Client: The target is a polymerase nucleotidyl transferase domain-containing protein from Hyphomicrobiales.

Target sequence: MTMRPSEALEMHRETIREILSRYPVSNPRVFGSVARGEDTEESDLDILVTPQPSLDYFELFRAQNEVGAAIGHSVDLRLDGEFSPRVLRRIQRDFTAL

Starting nanobody, numbered sequentially: QVQLVESGGGLVQAGGSLRLSCAASGITVSDNIMAWYRQDPGKQRALVARIDVSGTTEYDDSVKGRFTISRDNAKNTVHLQMNSLKPEDTAVYYCNAAVMSEKKPYWGQGTQVTVSS

This is the structural model for those sequences.
Amino acid sequence: MTMRPSEALEMHRETIREILSRYPVSNPRVFGSVARGEDTEESDLDILVTPQPSLDYFELFRAQNEVGAAIGHSVDLRLDGEFSPRVLRRIQRDFTAL
Amino acid sequence: QVQLVESGGGLVQAGGSLRLSCAASGITVSDNIMAWYRQDPGKQRALVARIDVSGTTEYDDSVKGRFTISRDNAKNTVHLQMNSLKPEDTAVYYCNAAVMSEKKPYWGQGTQVTVSS
């Protein structure tokens, strides 16, 4: 049985928070198709985080994979610093807190 | 294909300065999070300095006030200005790009910095 990532998010929200709390990131927010209510079963779960100075990029990818395994969907863990201010403002319209 | 090439390392007396350069190809340095890491023998790489797409910088506490990360967008190059060098700054320094469109970090080959007392 295949769920949409929006449904997996609702089921696993607390687990996602717990996983991310073990990594040097903060302020997780959902954006993209899940946040807009437009996701399909093949959609990623897009999560934006703020990196703490200690964050190793291997840790970022490990956190992404761990969340993905917990919810059974592809997760796209992004950093707020990777976007221009213009793009960040655009995606902020969709944000749903985790 | 992404390539990062470091230069500027070497041997310097304590209190001296070095300027590391990282020439990038296959990516645009202003579009990516760019960083310098260091590696001590037998340890994992540790962040030294990072500059994000907006130009916001972050530094390890041990180098704040002494090191400055910057970009030269015209030359597609990232720099690390290292002032007031100490023997404990001795390490291999790596340029890093977090290419988020590929979900893949890229690394240069590393450049040795050796600070003698």
């Amino acid at each position: 049985m295949t769920m949409r990532p929006s449904e997996a998010l609702e089921m696993h929200r607390e687990t996602i928070r717990e996983i991310l709390s073990r990594y040097p990131v903060s302020n997780p927010r959902v954006f993209g198709s899940v946040a807009r209510g437009e996701d399909t079963e093949e959609s990623d779960l897009d999560i934006l985080v703020t990196p703490q100075p200690s964050l190793d990029y291997f840790e970022l990818f490990r956190a992404q994979n761990e969340v993905g395994a917990a919810i059974g969907h592809s997760v796209d863990l992004r950093l707020d610093g990777e976007f221009s201010p213009r793009v960040l403002r655009r995606i902020q319209r969709d944000f749903t807190a985790l | 294909q992404v390539q990062l090439v470091e230069s500027g390392g070497g041997l310097v007396q304590a209190g001296g300065s070095l300027r590391l350069s990282c020439a990038a190809s296959g990516i645009t340095v202003s579009d990516n999070i760019m960083a310098w890491y260091r590696q001590d023998p037998g340890k994992q790489r540790a962040l030294v300095a990072r500059i994000d797409v907006s130009g916001t910088t972050e530094y390890d506490d041990s180098v704040k006030g002494r090191f400055t990360i910057s970009r030269d967008n015209a030359k597609n190059t990232v720099h690390l200005q290292m002032n007031s060098l100490k023997p404990e700054d001795t390490a291999v320094y790596y340029c890093n790009a977090a290419v988020m469109s590929e979900k893949k970090p890229y690394w240069g080959q590393g450049t040795q910095v050796t600070v003698s007392s």

Consultant: Every structure and every effect on binding here comes from computation rather than experiment.

Client: What happens on changing the nanobody's valine 53 to proline in CDR2 and lysine 103 to phenylalanine in CDR3?

Consultant: The starting design has no reliable placement on the target, so neither original residue has known contacts. The pair is predicted to weaken binding. The mutant's placement is also uncertain, leaving no structural explanation.

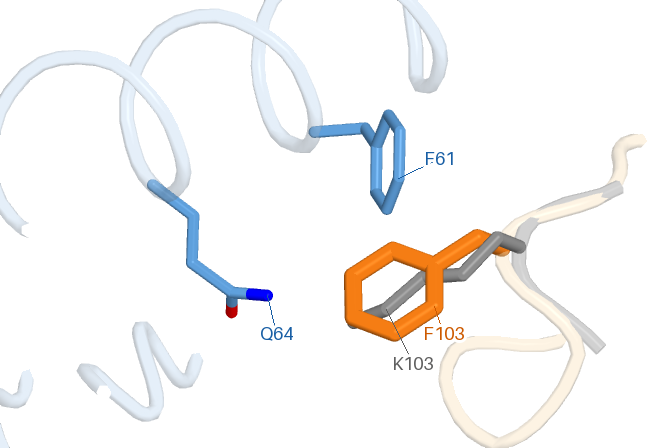
Lysine 103 to phenylalanine near target Phe61 and Gln64, with the old binder laid onto the new pose, the old side chain gray, the new one orange and target residues blue. In every panel, a dashed line is a polar contact in that particular model; the text goes by what most predictions agree on, which may be fewer bonds.

Client: And valine 53 to asparagine alone?

Consultant: Again, the valine has no dependable contacts for comparison. This mutant is expected to be a weaker binder. A polar amide replaces a hydrophobic branch, but without a settled pose the cause is unclear.

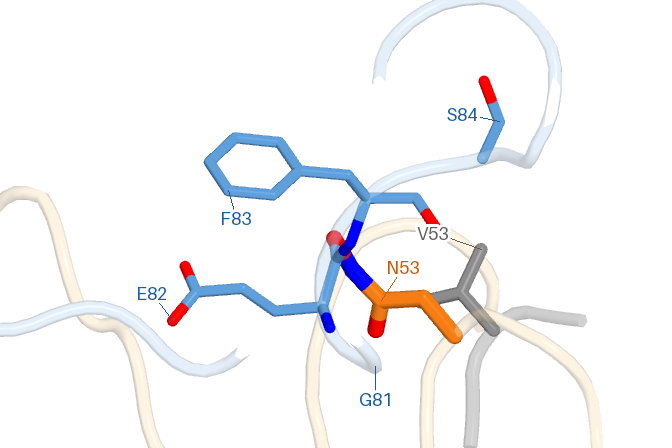
Valine 53 to asparagine, with target Gly81, Glu82, Phe83 and Ser84.

Client: How about valine 53 to serine with glutamate 58 to methionine?

Consultant: Both are CDR2 residues whose partners remain undefined. Together the mutations are predicted to diminish binding. The mutant cannot be placed reliably either, so the starting design remains the parent sequence.

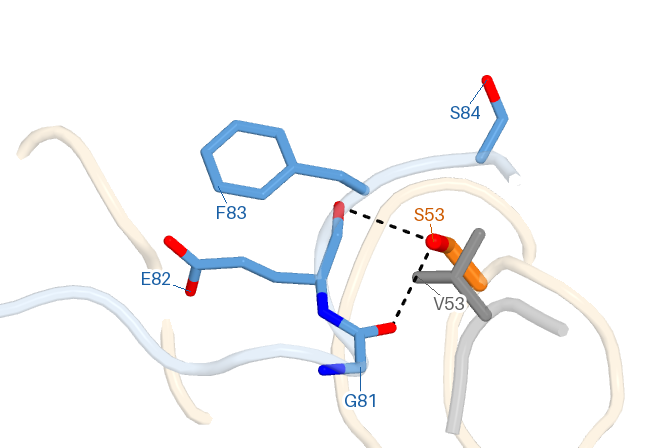
Valine 53 to serine, beside target Gly81 through Ser84.

Client: What about glutamate 58 to asparagine, methionine 100 to leucine and proline 105 to leucine?

Consultant: The last two lie in CDR3, and none of the three has established contacts. The combination is predicted to boost binding greatly, and becomes the parent sequence. A defined pose emerges, with Asn58 against target Pro53. Leu100 meets target Leu60, Phe61, Leu79 and Glu82, while Leu105 rests on target Tyr57, Phe58 and Phe61. The leucines plausibly bury this largely hydrophobic, helical surface, though no single mutation can take the credit.

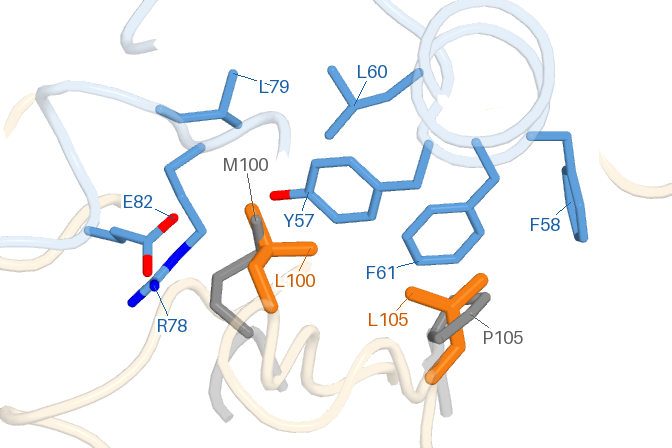
Methionine 100 to leucine and proline 105 to leucine, among target Tyr57, Phe58, Leu60, Phe61 and Leu79.

Client: What does aspartate 52 to tyrosine do?

Consultant: This CDR2 aspartate lies against target Gly81. The swap is predicted to strengthen binding and is carried forward. Tyr52 keeps that contact and reaches target Pro51. The nanobody's Arg50 gains a hydrogen bond to target Tyr57, its Ser54 a backbone hydrogen bond to Gly81, and its Lys103 a contact with Phe61. Meanwhile, binder Ile33 leaves target Leu79 and Gly81, and binder Tyr37 leaves Tyr57. The benefit may come from this resettling as much as from the ring itself.

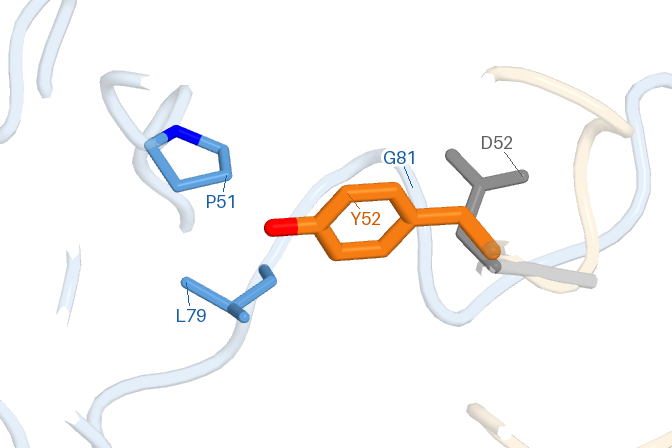
Aspartate 52 to tyrosine, with target Pro51, Leu79 and Gly81.

Client: And serine 54 to arginine, further along CDR2?

Consultant: Ser54 makes that backbone hydrogen bond with target Gly81. A much weaker binder is expected, and the pose becomes unreliable. A long, charged side chain may be difficult to accommodate where the two backbones approach so closely.

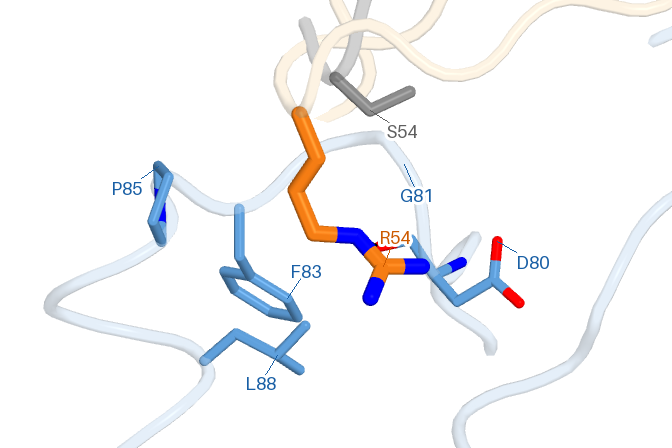
Serine 54 to arginine, near target Asp80, Gly81, Phe83, Pro85 and Leu88.

Client: How does alanine 98 to proline fare?

Consultant: Ala98, near the beginning of CDR3, touches target Tyr57. The mutation is predicted to diminish binding. Proline keeps that contact, and binder Ile33, Tyr37 and Leu105 gain packing, but Ser54 loses its bond to target Gly81 and Lys103 leaves target Phe61 and Gln64. The rigid ring may shift the loops in a way that suits this particular parent sequence poorly.

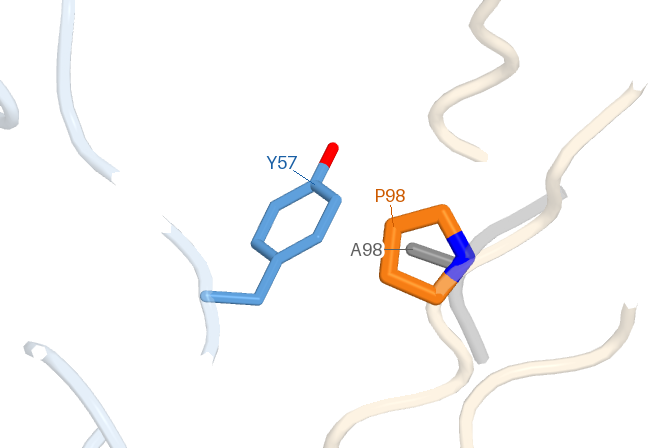
Alanine 98 to proline, beside target Tyr57.

Client: Suppose we combine tyrosine 52 to aspartate, valine 53 to leucine and serine 101 to glycine?

Consultant: Tyr52 contacts target Pro51 and Gly81. Val53 forms a backbone hydrogen bond with Gly81 and lies along target Glu82, Phe83 and Ser84. Ser101, in CDR3, only grazes target Arg78 and Glu82. This set is predicted to weaken binding. Asp52 no longer reaches Pro51, Leu53 keeps the backbone bond but loses Ser84, and Gly101 stays peripheral. Binder Ile33 regains its lost contacts, while the bonds from Arg50 to target Tyr57 and from Ser54 to Gly81 disappear. Leucine may fit less neatly than valine, but the three effects cannot be separated.

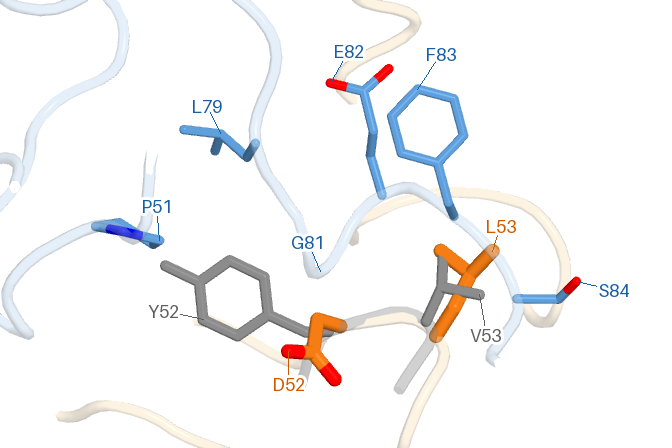
Valine 53 to leucine and tyrosine 52 to aspartate, with target Pro51, Leu79 and Gly81 through Ser84.

Client: What about tyrosine 52 to histidine?

Consultant: The tyrosine spans target Pro51 and Gly81. Histidine is predicted to diminish binding sharply, and no trustworthy pose remains. Size alone cannot explain this, since the smaller aspartate permits a pose, but evidently not just any aromatic ring will serve.

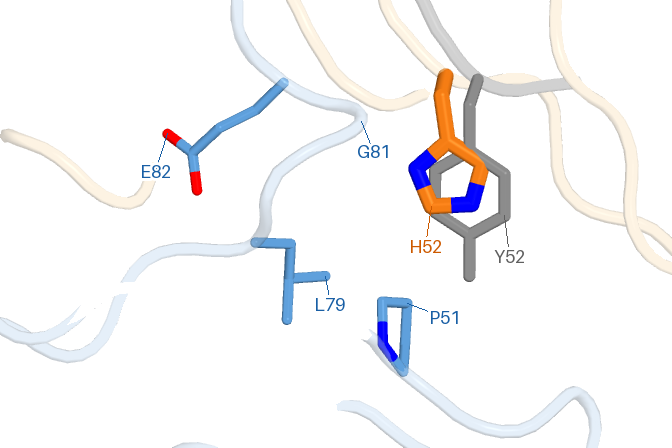
Tyrosine 52 to histidine, near target Pro51, Leu79, Gly81 and Glu82.

Client: And arginine 50 to tyrosine?

Consultant: Arg50 in CDR2 hydrogen-bonds to the backbone of target Leu55 and to target Tyr57, which it also lies against. The mutant is expected to be a far weaker binder, and its placement is uncertain. A stiff tyrosine probably cannot reproduce arginine's flexible reach and spread of hydrogen-bond donors.

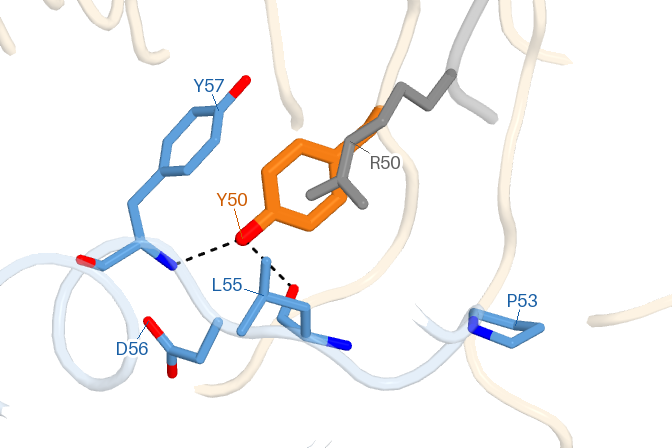
Arginine 50 to tyrosine, with target Pro53, Leu55, Asp56 and Tyr57.

Client: What comes of serine 101 to arginine?

Consultant: Ser101 just brushes target Arg78 and Glu82. Arginine here is predicted to boost binding, so it joins the parent sequence. It skims the same residues, and binder Leu100 actually loses its contact with target Leu60. Longer-range attraction to Glu82 is conceivable, but the contacts do not explain the gain.

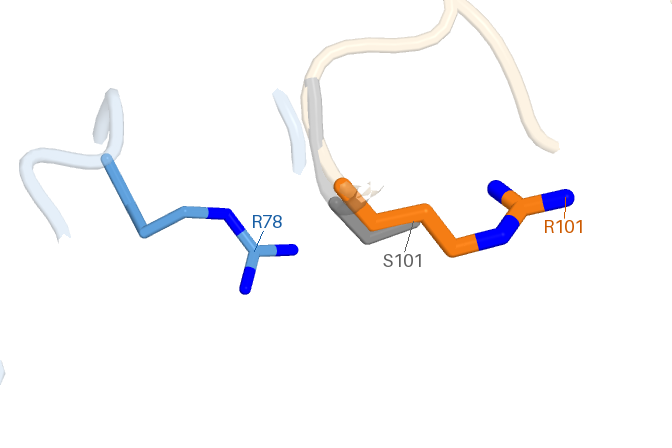
Serine 101 to arginine, beside target Arg78.

Client: How about tyrosine 52 to aspartate together with serine 54 to arginine?

Consultant: Tyr52 touches target Pro51 and Gly81, and Ser54 sits against Gly81, bonded backbone to backbone. The pair is predicted to weaken binding. Arg54 now forms a salt bridge with target Asp80 and contacts Pro85, while Asp52 keeps only Gly81. Binder Arg50 gains a bond to the backbone of target Gln52 but loses the one to Tyr57, and binder Lys103 leaves Phe61 and Gln64. Arginine can fit in this setting, yet its salt bridge apparently fails to repay the rearrangement.

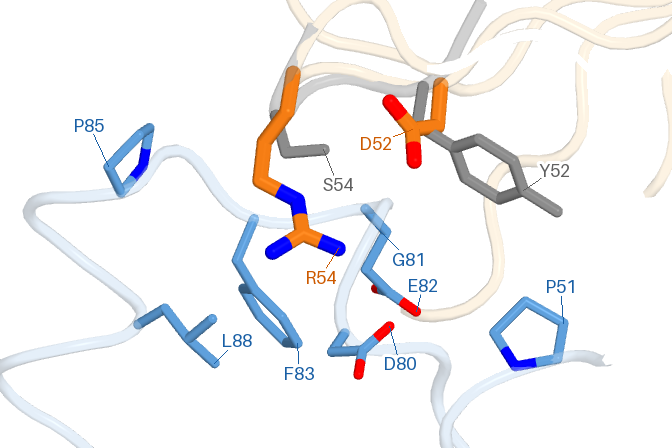
Serine 54 to arginine and tyrosine 52 to aspartate, with target Pro51, Asp80, Gly81 and Pro85.

Client: What about alanine 98 to proline now that Arg101 is present?

Consultant: Ala98 still rests on target Tyr57. Once again, a weaker binder is expected. Pro98 retains Tyr57, and binder Ile33 and Tyr37 gain packing, but Ser54 again loses its bond to target Gly81, and Lys103 its contacts with Phe61 and Gln64. Arg101 seems to do little to change the response to proline.

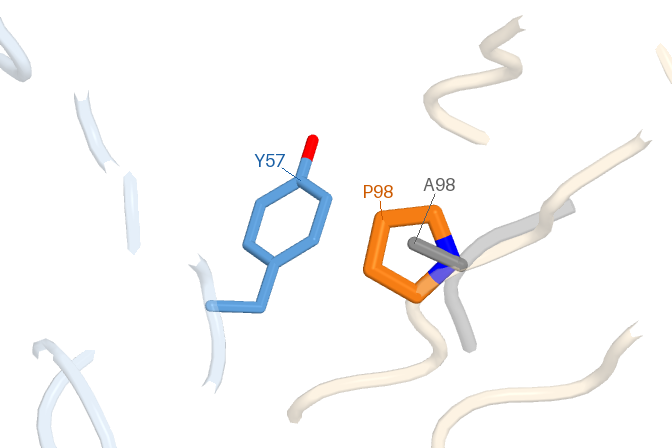
Alanine 98 to proline, shown with target Tyr57.

Client: And serine 54 to isoleucine?

Consultant: The serine has close contact and a backbone hydrogen bond with target Gly81. This mutation is predicted to weaken binding substantially. Ile54 touches Gly81 and Pro85, and binder Leu100 and Lys103 pick up target Leu60 and Gln64 respectively, but the backbone bond is gone. As with arginine, extra bulk seems to suit this position poorly, even when it adds contacts.

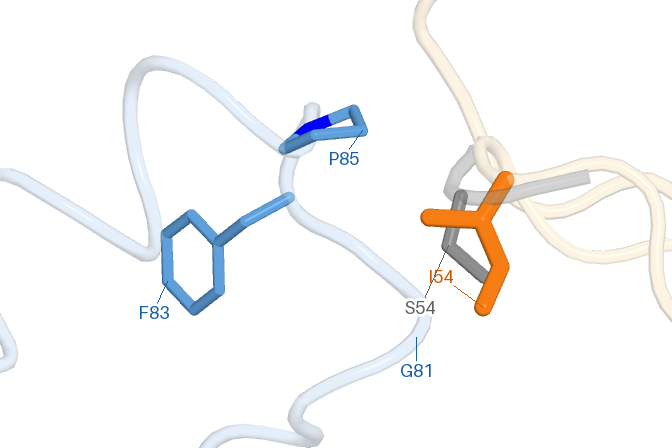
Serine 54 to isoleucine, near target Gly81, Phe83 and Pro85.

Client: What if we change isoleucine 33 to valine, tyrosine 52 to valine and leucine 105 to phenylalanine?

Consultant: Ile33 in CDR1 contacts target Tyr57 and Glu82, Tyr52 contacts target Pro51 and Gly81, and Leu105 contacts target Tyr57 and Phe58. The trio is predicted to diminish binding severely, leaving the pose unresolved. Shrinking two side chains while enlarging another may spoil the fit around Tyr57 and Gly81, though none can be blamed individually.

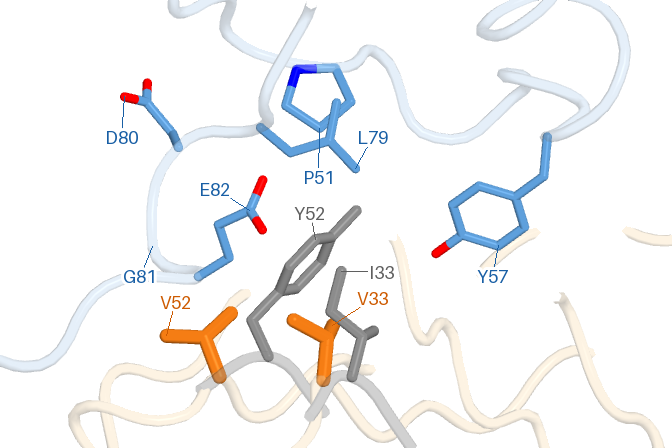
Tyrosine 52 to valine and isoleucine 33 to valine, with target Pro51, Tyr57 and Leu79 through Glu82.

Client: How does valine 53 to proline do on its own?

Consultant: Val53 bonds through its backbone to target Gly81 and lines Glu82, Phe83 and Ser84. The mutant is expected to be a weaker binder. Pro53 keeps only Glu82. Binder Tyr52 trades target Pro51 for Leu79, and binder Lys103 loses its hydrogen bond to Gln64 and salt bridge with Asp76. Proline has no backbone NH to donate, which probably accounts for the missing Gly81 bond.

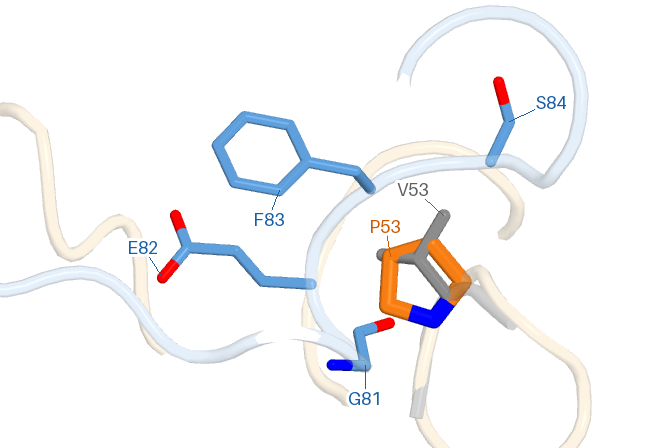
Valine 53 to proline, beside target Gly81 through Ser84.

Client: And serine 54 to arginine with arginine 101 to leucine?

Consultant: Ser54 is bonded to the backbone of target Gly81, whereas Arg101 makes only glancing contact with target Arg78 and Glu82. Together these are predicted to weaken binding greatly, and the nanobody has no dependable placement. Arg54 alone has a similar effect in an earlier parent sequence, so it may be enough to explain this result.

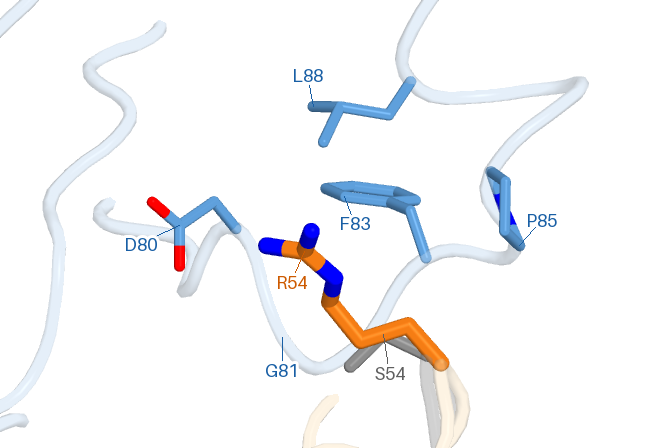
Serine 54 to arginine, with target Asp80, Gly81, Phe83, Pro85 and Leu88.

Client: What about tyrosine 52 to aspartate with alanine 98 to proline?

Consultant: Tyr52 lies against target Pro51 and Gly81, and Ala98 against target Tyr57. This pairing is predicted to strengthen binding and becomes the parent sequence. Asp52 keeps Gly81, and Pro98 keeps Tyr57. Binder Ile33 regains target Leu79 and Gly81, and binder Tyr37 gains a hydrogen bond to target Asp56. The bonds from Arg50 to Tyr57 and from Ser54 to Gly81 go, as does Lys103's contact with Phe61, so none is indispensable. Since proline is unfavorable alongside Tyr52, the two positions appear to be coupled, with aspartate perhaps allowing a fit that tyrosine obstructs.

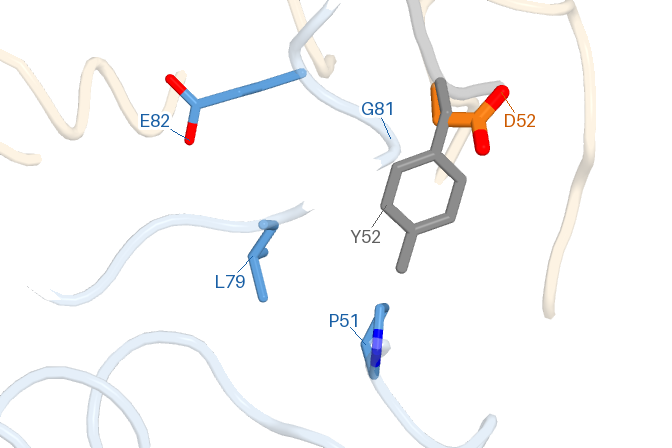
Tyrosine 52 to aspartate, near target Pro51, Leu79, Gly81 and Glu82.

Client: Which design is best overall?

Consultant: That last mutant, which has a confidently modelled interface and is expected to be a far stronger binder than the starting design. It carries Asn58, Pro98, Leu100, Arg101 and Leu105, with the original Asp52 restored.

Final sequence: QVQLVESGGGLVQAGGSLRLSCAASGITVSDNIMAWYRQDPGKQRALVARIDVSGTTNYDDSVKGRFTISRDNAKNTVHLQMNSLKPEDTAVYYCNAPVLREKKLYWGQGTQVTVSS

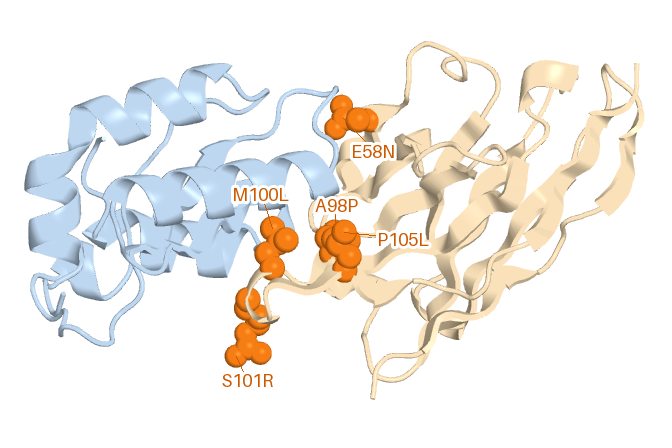
The final complex, with the target pale blue, the binder pale orange and side chains that differ from the start as orange spheres.

Client: So what does this target want from a binder?

Consultant: The predictions favor hydrophobic cover for target Tyr57, Phe58, Leu60, Phe61 and Leu79. The nanobody supplies it through Leu100 and Leu105, supported by Ile33, Pro98 and the framework's Tyr37 and Trp107.

Around that patch, they favor well-placed polar groups. Binder Arg50 hydrogen-bonds to the backbone of target Gln52, Pro53 and Leu55, with Asn58 also touching Pro53. Binder Tyr37 bonds to target Asp56, and binder Lys103 forms a salt bridge with target Asp44 and hydrogen bonds with Ser74 and Val75. Arginine is preferred to serine at binder position 101, for unclear reasons.

Along target Gly81 through Ser84, they favor a compact CDR2, with valine at 53 making a backbone hydrogen bond and a small serine at 54. Binder positions 52 and 98 are best chosen together, with aspartate and proline ahead of tyrosine and alanine. The changes predicted to be worth avoiding are tyrosine at 50, histidine at 52, proline at 53, bulky residues at 54, and Pro98 alongside Tyr52.